Mutating a nanobody against a C40 family peptidase

The starting design is a 119-residue nanobody that sits against loops and a helical patch of its target, a C40 family peptidase. Every structure and binding effect described here is computed, and none is measured.

Target sequence: MASAIINTAKSYLNVPYVWGGTSVQGFDCSGFIQYVYGKHGVTLPRVTSDQYNAGTAISKSSLKPGDLVFFETYKPGASHVGIYLGNNQFIHASSGAGKVIISNLTSTYYTEHYIGSRRVLK

Starting nanobody: QVQLQESGGGLVQSGGSLRLSCAASRNDVKFILMGWYRQAPGNQRELVASINISGEIYYVDSVKGRFTISRDIAENTVYLQMNSLNPEDTAVYYCKGTSPSSDTEYDYWGKGTQVTVSS

Predicted starting complex, target first:
Amino acid sequence: MASAIINTAKSYLNVPYVWGGTSVQGFDCSGFIQYVYGKHGVTLPRVTSDQYNAGTAISKSSLKPGDLVFFETYKPGASHVGIYLGNNQFIHASSGAGKVIISNLTSTYYTEHYIGSRRVLK
Amino acid sequence: QVQLQESGGGLVQSGGSLRLSCAASRNDVKFILMGWYRQAPGNQRELVASINISGEIYYVDSVKGRFTISRDIAENTVYLQMNSLNPEDTAVYYCKGTSPSSDTEYDYWGKGTQVTVSS
Repeated sequence: MASAIINTAKSYLNVPYVWGGTSVQGFDCSGFIQYVYGKHGVTLPRVTSDQYNAGTAISKSSLKPGDLVFFETYKPGASHVGIYLGNNQFIHASSGAGKVIISNLTSTYYTEHYIGSRRVLK
Repeated sequence: QVQLQESGGGLVQSGGSLRLSCAASRNDVKFILMGWYRQAPGNQRELVASINISGEIYYVDSVKGRFTISRDIAENTVYLQMNSLNPEDTAVYYCKGTSPSSDTEYDYWGKGTQVTVSS
């Protein structure tokens, strides 16, 4: 399951970031998550803060590929989300990059802004 | 190296208004997120308002309807219009900007400007 989700997520690398976006023409962060997991029969909420309550809480040290990683950005609480790929990497729709990219959890920014992770796969 | 500099702080009577400005030292660093934080003595720094490149805005509940955040993208400047001030708004106000680079982002902080609201 996780490998299939990750392969699907990677197929959307460089798809434009669009606020409110939920399709291959453009994604926002939580829309990207909802779309990718939805293609594999995993229904997730539309909004990042609700995605942060989905599944089981996972510590950073217990992350597995396919887990969701969450960050605090423009507002308090979970306001950004990505898919953990393993090797401290995650894929996400980034407003900063303007598109779907892969970033590192170990960068200063994502380390400081990290707030938690969720496992939504069985 | 970009620096953020706040201005517009000062002493004001309760019910009064102030307009804070925060300008970047360089125009070639683009900010995808800018915001205002405040810190009163003995308290944690709190996010007051933010605005991102998509125009999404956040306000903490205690300032909604009284404060307005805006930005001038061309000038790399963010503003905070503070109306109906009360003594509980007294704090050092800090500007923050987040800029993208490659596969990550960087936070930049201003040095702060004091806002004091007398009763």

Numbering runs sequentially along each chain, without an antibody scheme. The nanobody's CDR1 touches target G96 and Y74, its CDR2 meets target W19 and the Y74–P76 loop, and framework L47 rests against target K75. CDR3 reaches target G96, S103, N104 and S107, along with helical Y109, E112 and H113. Each mutant is compared with its parent, the best design so far.

What does P100→F do in the nanobody's CDR3?

Prediction: The mutation is computed to be favorable. Proline touches only target G96, whereas phenylalanine also reaches target A97 and I101, a nonpolar patch that probably suits a large ring. Binder E105 gains a hydrogen bond to target Y110, while binder S54, D103 and T104 lose contacts. This mutant becomes the parent.

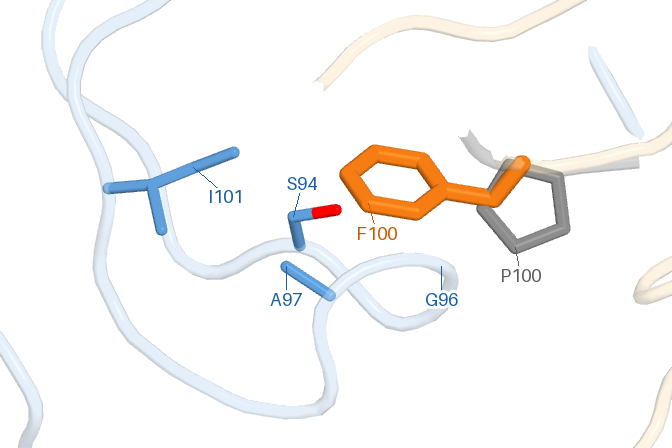
P100→F near target G96, A97 and I101, with the old side chain gray, the new one orange and target residues blue. Each close-up shows one of several predicted models, with close polar atoms joined by dashes; the text counts only contacts that most of the models share.

How does D107→S, further along CDR3, compare?

Prediction: Predicted affinity is much lower, and the mutant cannot be placed reliably on the target. The parent's aspartate lies against target Y109 and hydrogen-bonds to target H113. Serine would remove a like charge near target E112, but may be too short to keep those contacts. The parent stays.

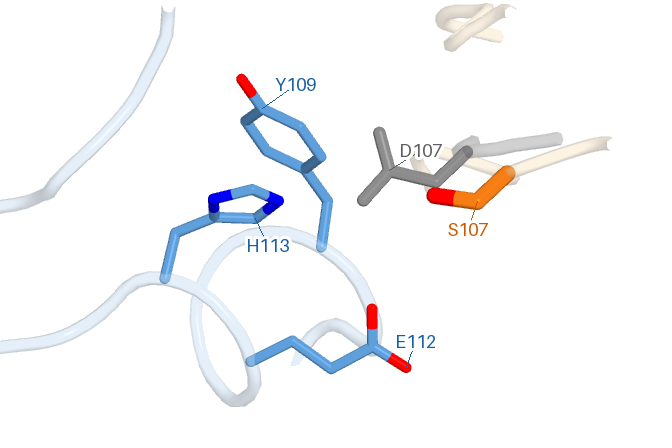
D107→S near target Y109, E112 and H113.

What follows from E105→F in CDR3?

Prediction: This is a far poorer predicted binder, with no dependable bound position, and it is set aside. Glutamate lies against target Y109 and Y110 and hydrogen-bonds to the latter. A ring might seem suited to tyrosine neighbors, but phenylalanine cannot make that bond.

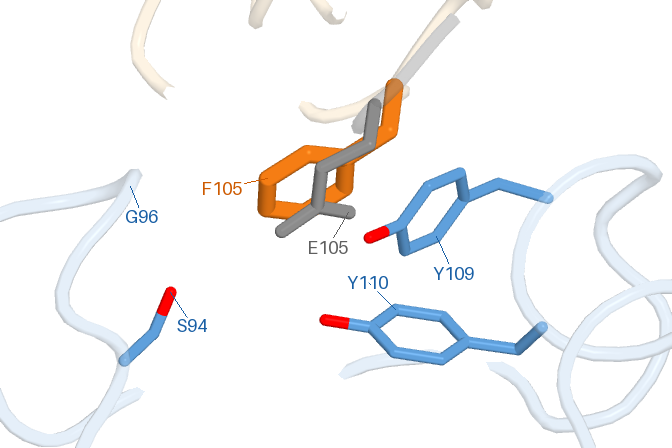
E105→F near target G96, Y109 and Y110.

What about E56→V + S101→R, in CDR2 and CDR3?

Prediction: The pair is predicted to be helpful. Valine keeps glutamate's contact with target W19 but gives up target Y74. A nonpolar side chain may sit more comfortably beside tryptophan, though neither mutation can be credited alone. Binder position 101 makes no consistent target contact as serine or arginine. Both mutations carry forward.

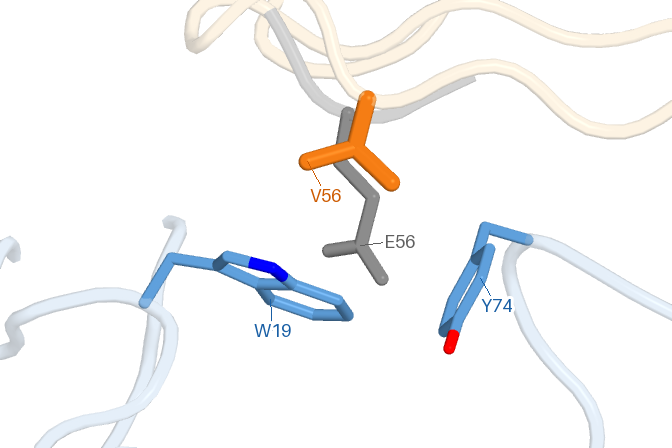
E56→V near target W19 and Y74.

How does L33→V in CDR1 fare?

Prediction: Predicted affinity is lower. Both side chains touch target Y74, and binder S54 even regains contact with target W19, so the contacts do not explain the loss. The longer leucine perhaps fits the tyrosine more snugly, and it is retained.

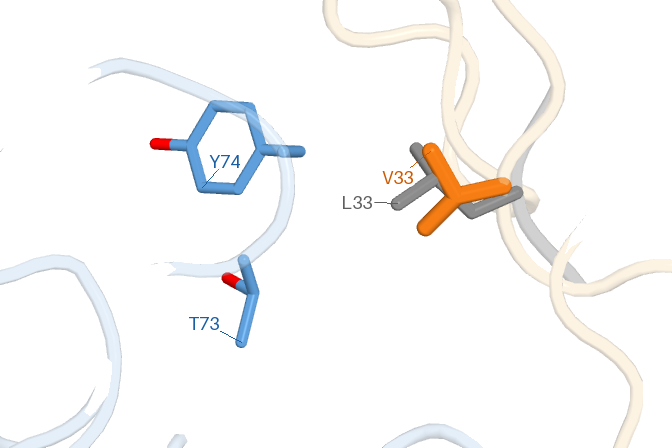
L33→V near target T73 and Y74.

What happens with F100→A + E105→I in CDR3?

Prediction: The combination is computed to be strongly unfavorable, leaving the binding position uncertain. Alanine removes the ring that covers target G96, A97 and I101, and isoleucine cannot hydrogen-bond to target Y110. Either loss could be responsible, and neither mutation is kept.

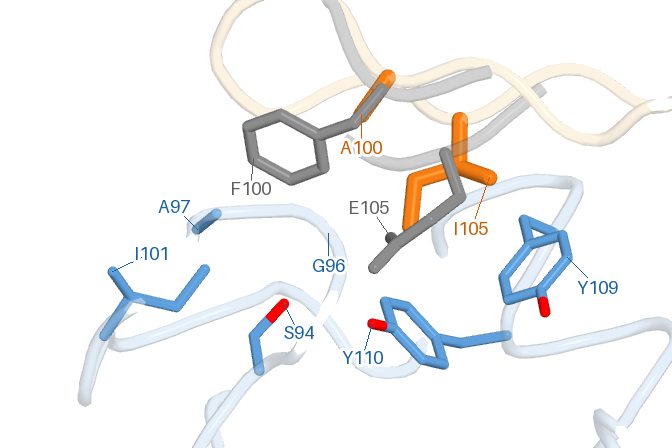
F100→A + E105→I near target G96, A97, I101, Y109 and Y110.

What is the effect of V56→E + D103→G, in CDR2 and CDR3?

Prediction: The mutant is a poorer predicted binder and is dropped. Where valine touches only target W19, glutamate also hydrogen-bonds to it and reaches target Y74, so added contacts do not guarantee a gain. Binder position 103 has no consistent contact before or after. Shielding a charge from water or loosening CDR3 with glycine could each carry a cost.

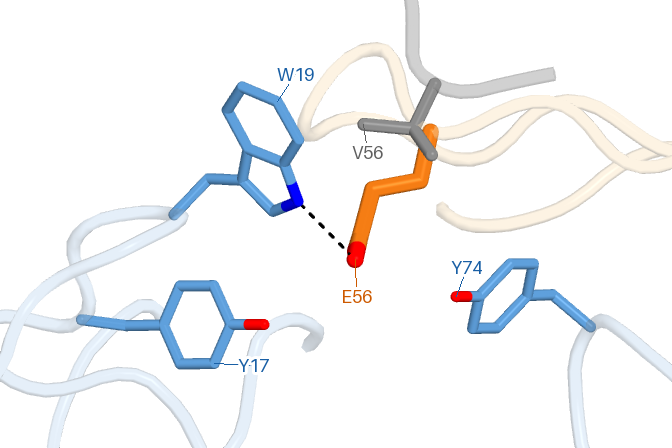
V56→E near target Y17, W19 and Y74.

How does D107→R in CDR3 turn out?

Prediction: It is predicted to be very harmful, and no convincing complex emerges. Arginine could in principle pair with target E112, but it replaces the aspartate that bonds to target H113 and touches target Y109. Together with the serine result, this suggests that aspartate's fit matters more than the nearby like charge. Aspartate stays.

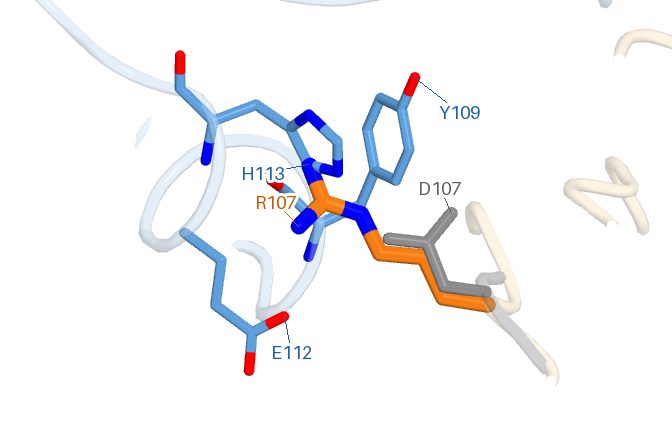
D107→R, overlaid on the parent's pose, near target Y109, E112 and H113.

What comes of F100→T in CDR3?

Prediction: Predicted affinity falls sharply. Threonine only grazes target G96 and no longer reaches target A97 or I101. Binder T104 recovers its hydrogen bond to target S107, apparently too little to make up for the ring. The parent keeps phenylalanine.

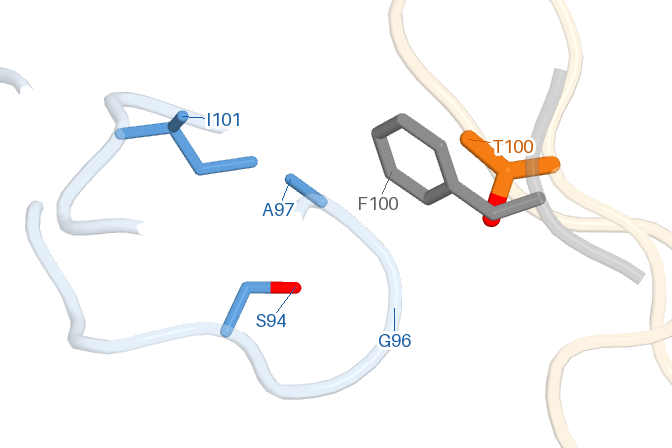
F100→T near target G96, A97 and I101.

Where does Y58→W + F100→T, in CDR2 and CDR3, leave the design?

Prediction: The pair is computed to be highly unfavorable, has no well-defined placement, and is discarded. Tryptophan replaces a tyrosine lying along target K75 and P76. Because F100→T alone already brings a large predicted loss, this mutant says little about the bulkier ring at binder position 58.

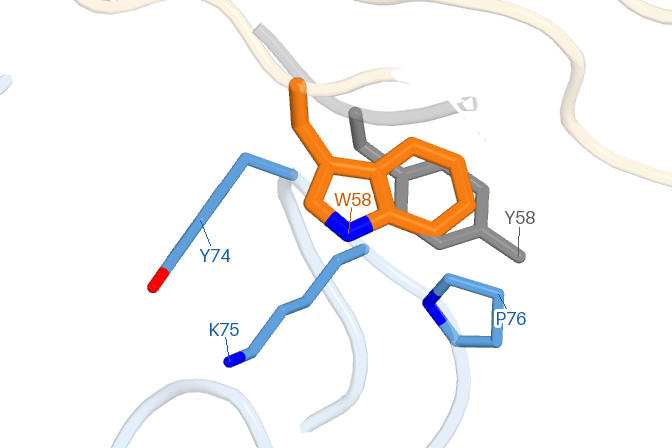
Y58→W near target Y74, K75 and P76.

What does S50→D do in CDR2?

Prediction: This mutant is a much poorer predicted binder, and its position on the target is unresolved. Serine hydrogen-bonds to the backbone of target Y74. Aspartate is larger, charged and normally unable to donate a hydrogen bond, so it probably fits this close contact badly. Serine remains.

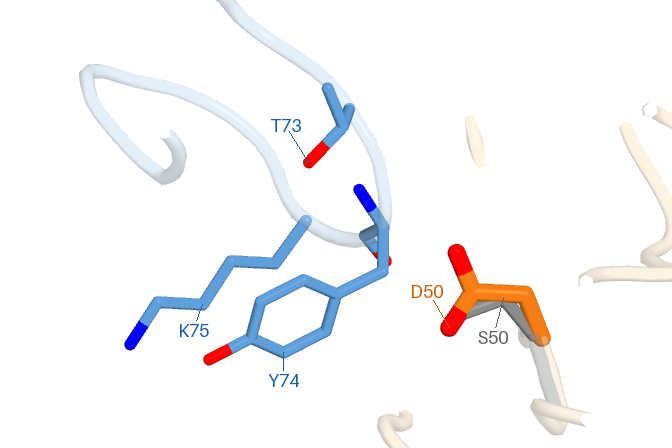
S50→D, overlaid on the parent's pose, near target T73, Y74 and K75.

How does N52→M in CDR2 compare?

Prediction: Predicted affinity is higher. Asparagine makes no consistent contact, while methionine settles against target Y74. Its flexible, nonpolar chain plausibly adds cover to a ring that binder L33 already touches. This mutant becomes the parent.

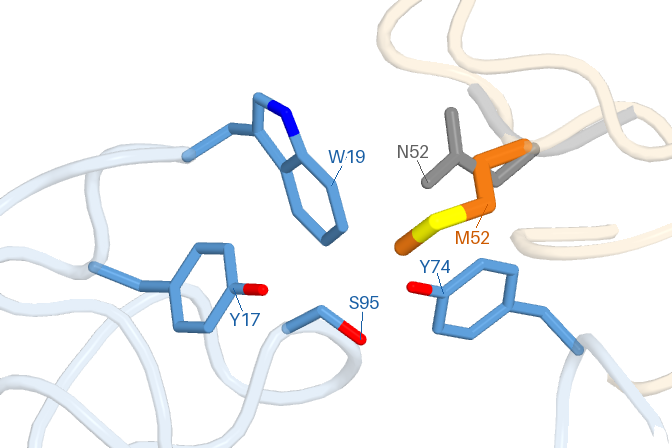
N52→M near target Y17, W19, Y74 and S95.

What about L33→K + S50→D, in CDR1 and CDR2?

Prediction: Together they are predicted to be very harmful, and no reliable bound arrangement is found. Both put charges by target Y74, replacing a nonpolar contact and a backbone hydrogen bond. S50→D alone has a similar outcome, so lysine's own effect is unknown. The parent stays.

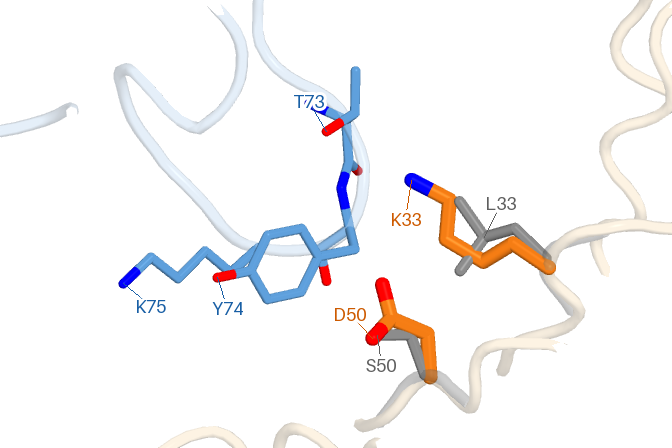
L33→K + S50→D, overlaid on the parent's pose, near target T73, Y74 and K75.

What follows from E105→W in CDR3?

Prediction: The mutation is computed to be strongly unfavorable and is not kept. As with phenylalanine here, the nanobody cannot be placed with confidence. Tryptophan offers ample surface to target Y109 and Y110, but the site seems to prefer a slender side chain that can accept a hydrogen bond.

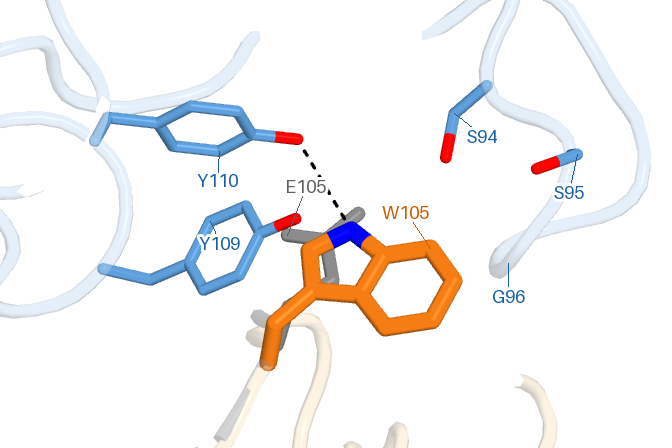
E105→W near target G96, Y109 and Y110.

How does I32→L + T98→Y, in CDR1 and CDR3, fare?

Prediction: Predicted affinity is far lower, and the pair is dropped. Leucine still touches target G96, tyrosine adds G96 to threonine's contact with target Y109, and binder M52 gains target W19. These contacts do not account for the loss. Crowding near target G96 is possible, but neither mutation is tested alone.

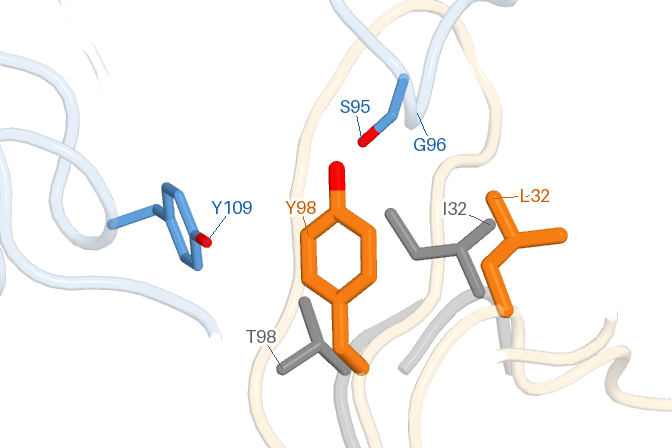
I32→L + T98→Y near target S95, G96 and Y109.

What is the effect of Y58→F in CDR2?

Prediction: It is predicted to be harmless, with essentially no change. Phenylalanine lies along target K75 and P76 as tyrosine does, and binder M52 picks up target W19. The hydroxyl therefore appears dispensable. With no clear gain, the parent keeps tyrosine.

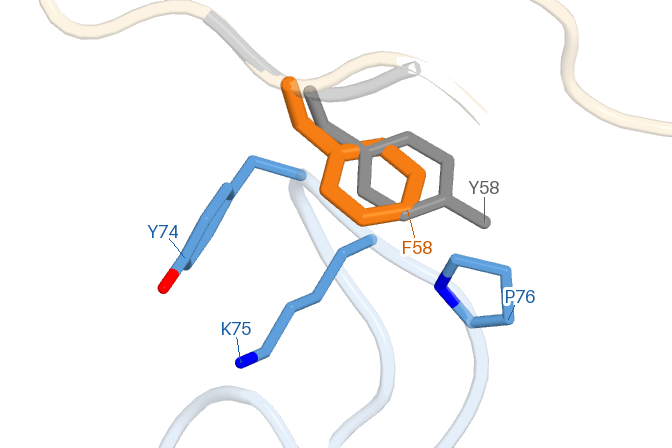
Y58→F near target Y74, K75 and P76.

The best design overall carries N52→M + E56→V + P100→F + S101→R. It is a far better predicted binder than the starting design, although its modelled interface is only moderately confident.

Final nanobody: QVQLQESGGGLVQSGGSLRLSCAASRNDVKFILMGWYRQAPGNQRELVASIMISGVIYYVDSVKGRFTISRDIAENTVYLQMNSLNPEDTAVYYCKGTSFRSDTEYDYWGKGTQVTVSS

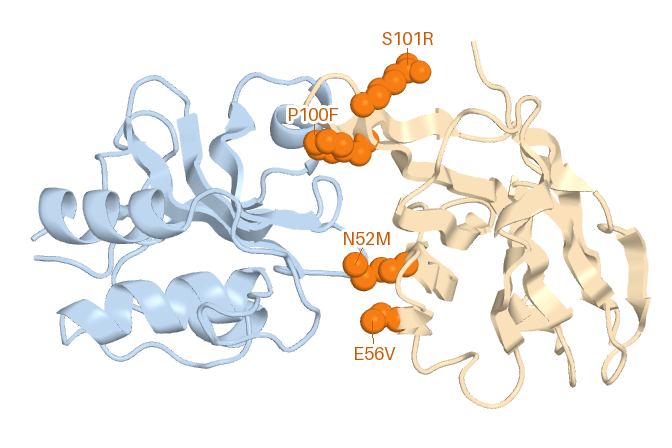
The final complex, with the target pale blue, the nanobody pale orange and side chains that differ from the start as orange spheres.

For this target, the predictions favor nonpolar cover on the loops, combined with particular polar contacts. Binder position 100 does best with phenylalanine across target G96, A97 and I101. Around target Y74, they favor binder L33 and M52, with the small S50 bonding to the backbone. At binder position 58, tyrosine and phenylalanine serve about equally against target K75 and P76. Binder V56 beside target W19 is favored only in combination with R101.

At the helical patch, the predictions favor two acidic binder residues: E105 bonding to target Y110 and D107 bonding to target H113, both resting against target Y109. On the binder, they argue against aromatic rings at 105, serine or arginine at 107, a small side chain at 100, aspartate at 50, valine at 33, and leucine at 32 paired with tyrosine at 98.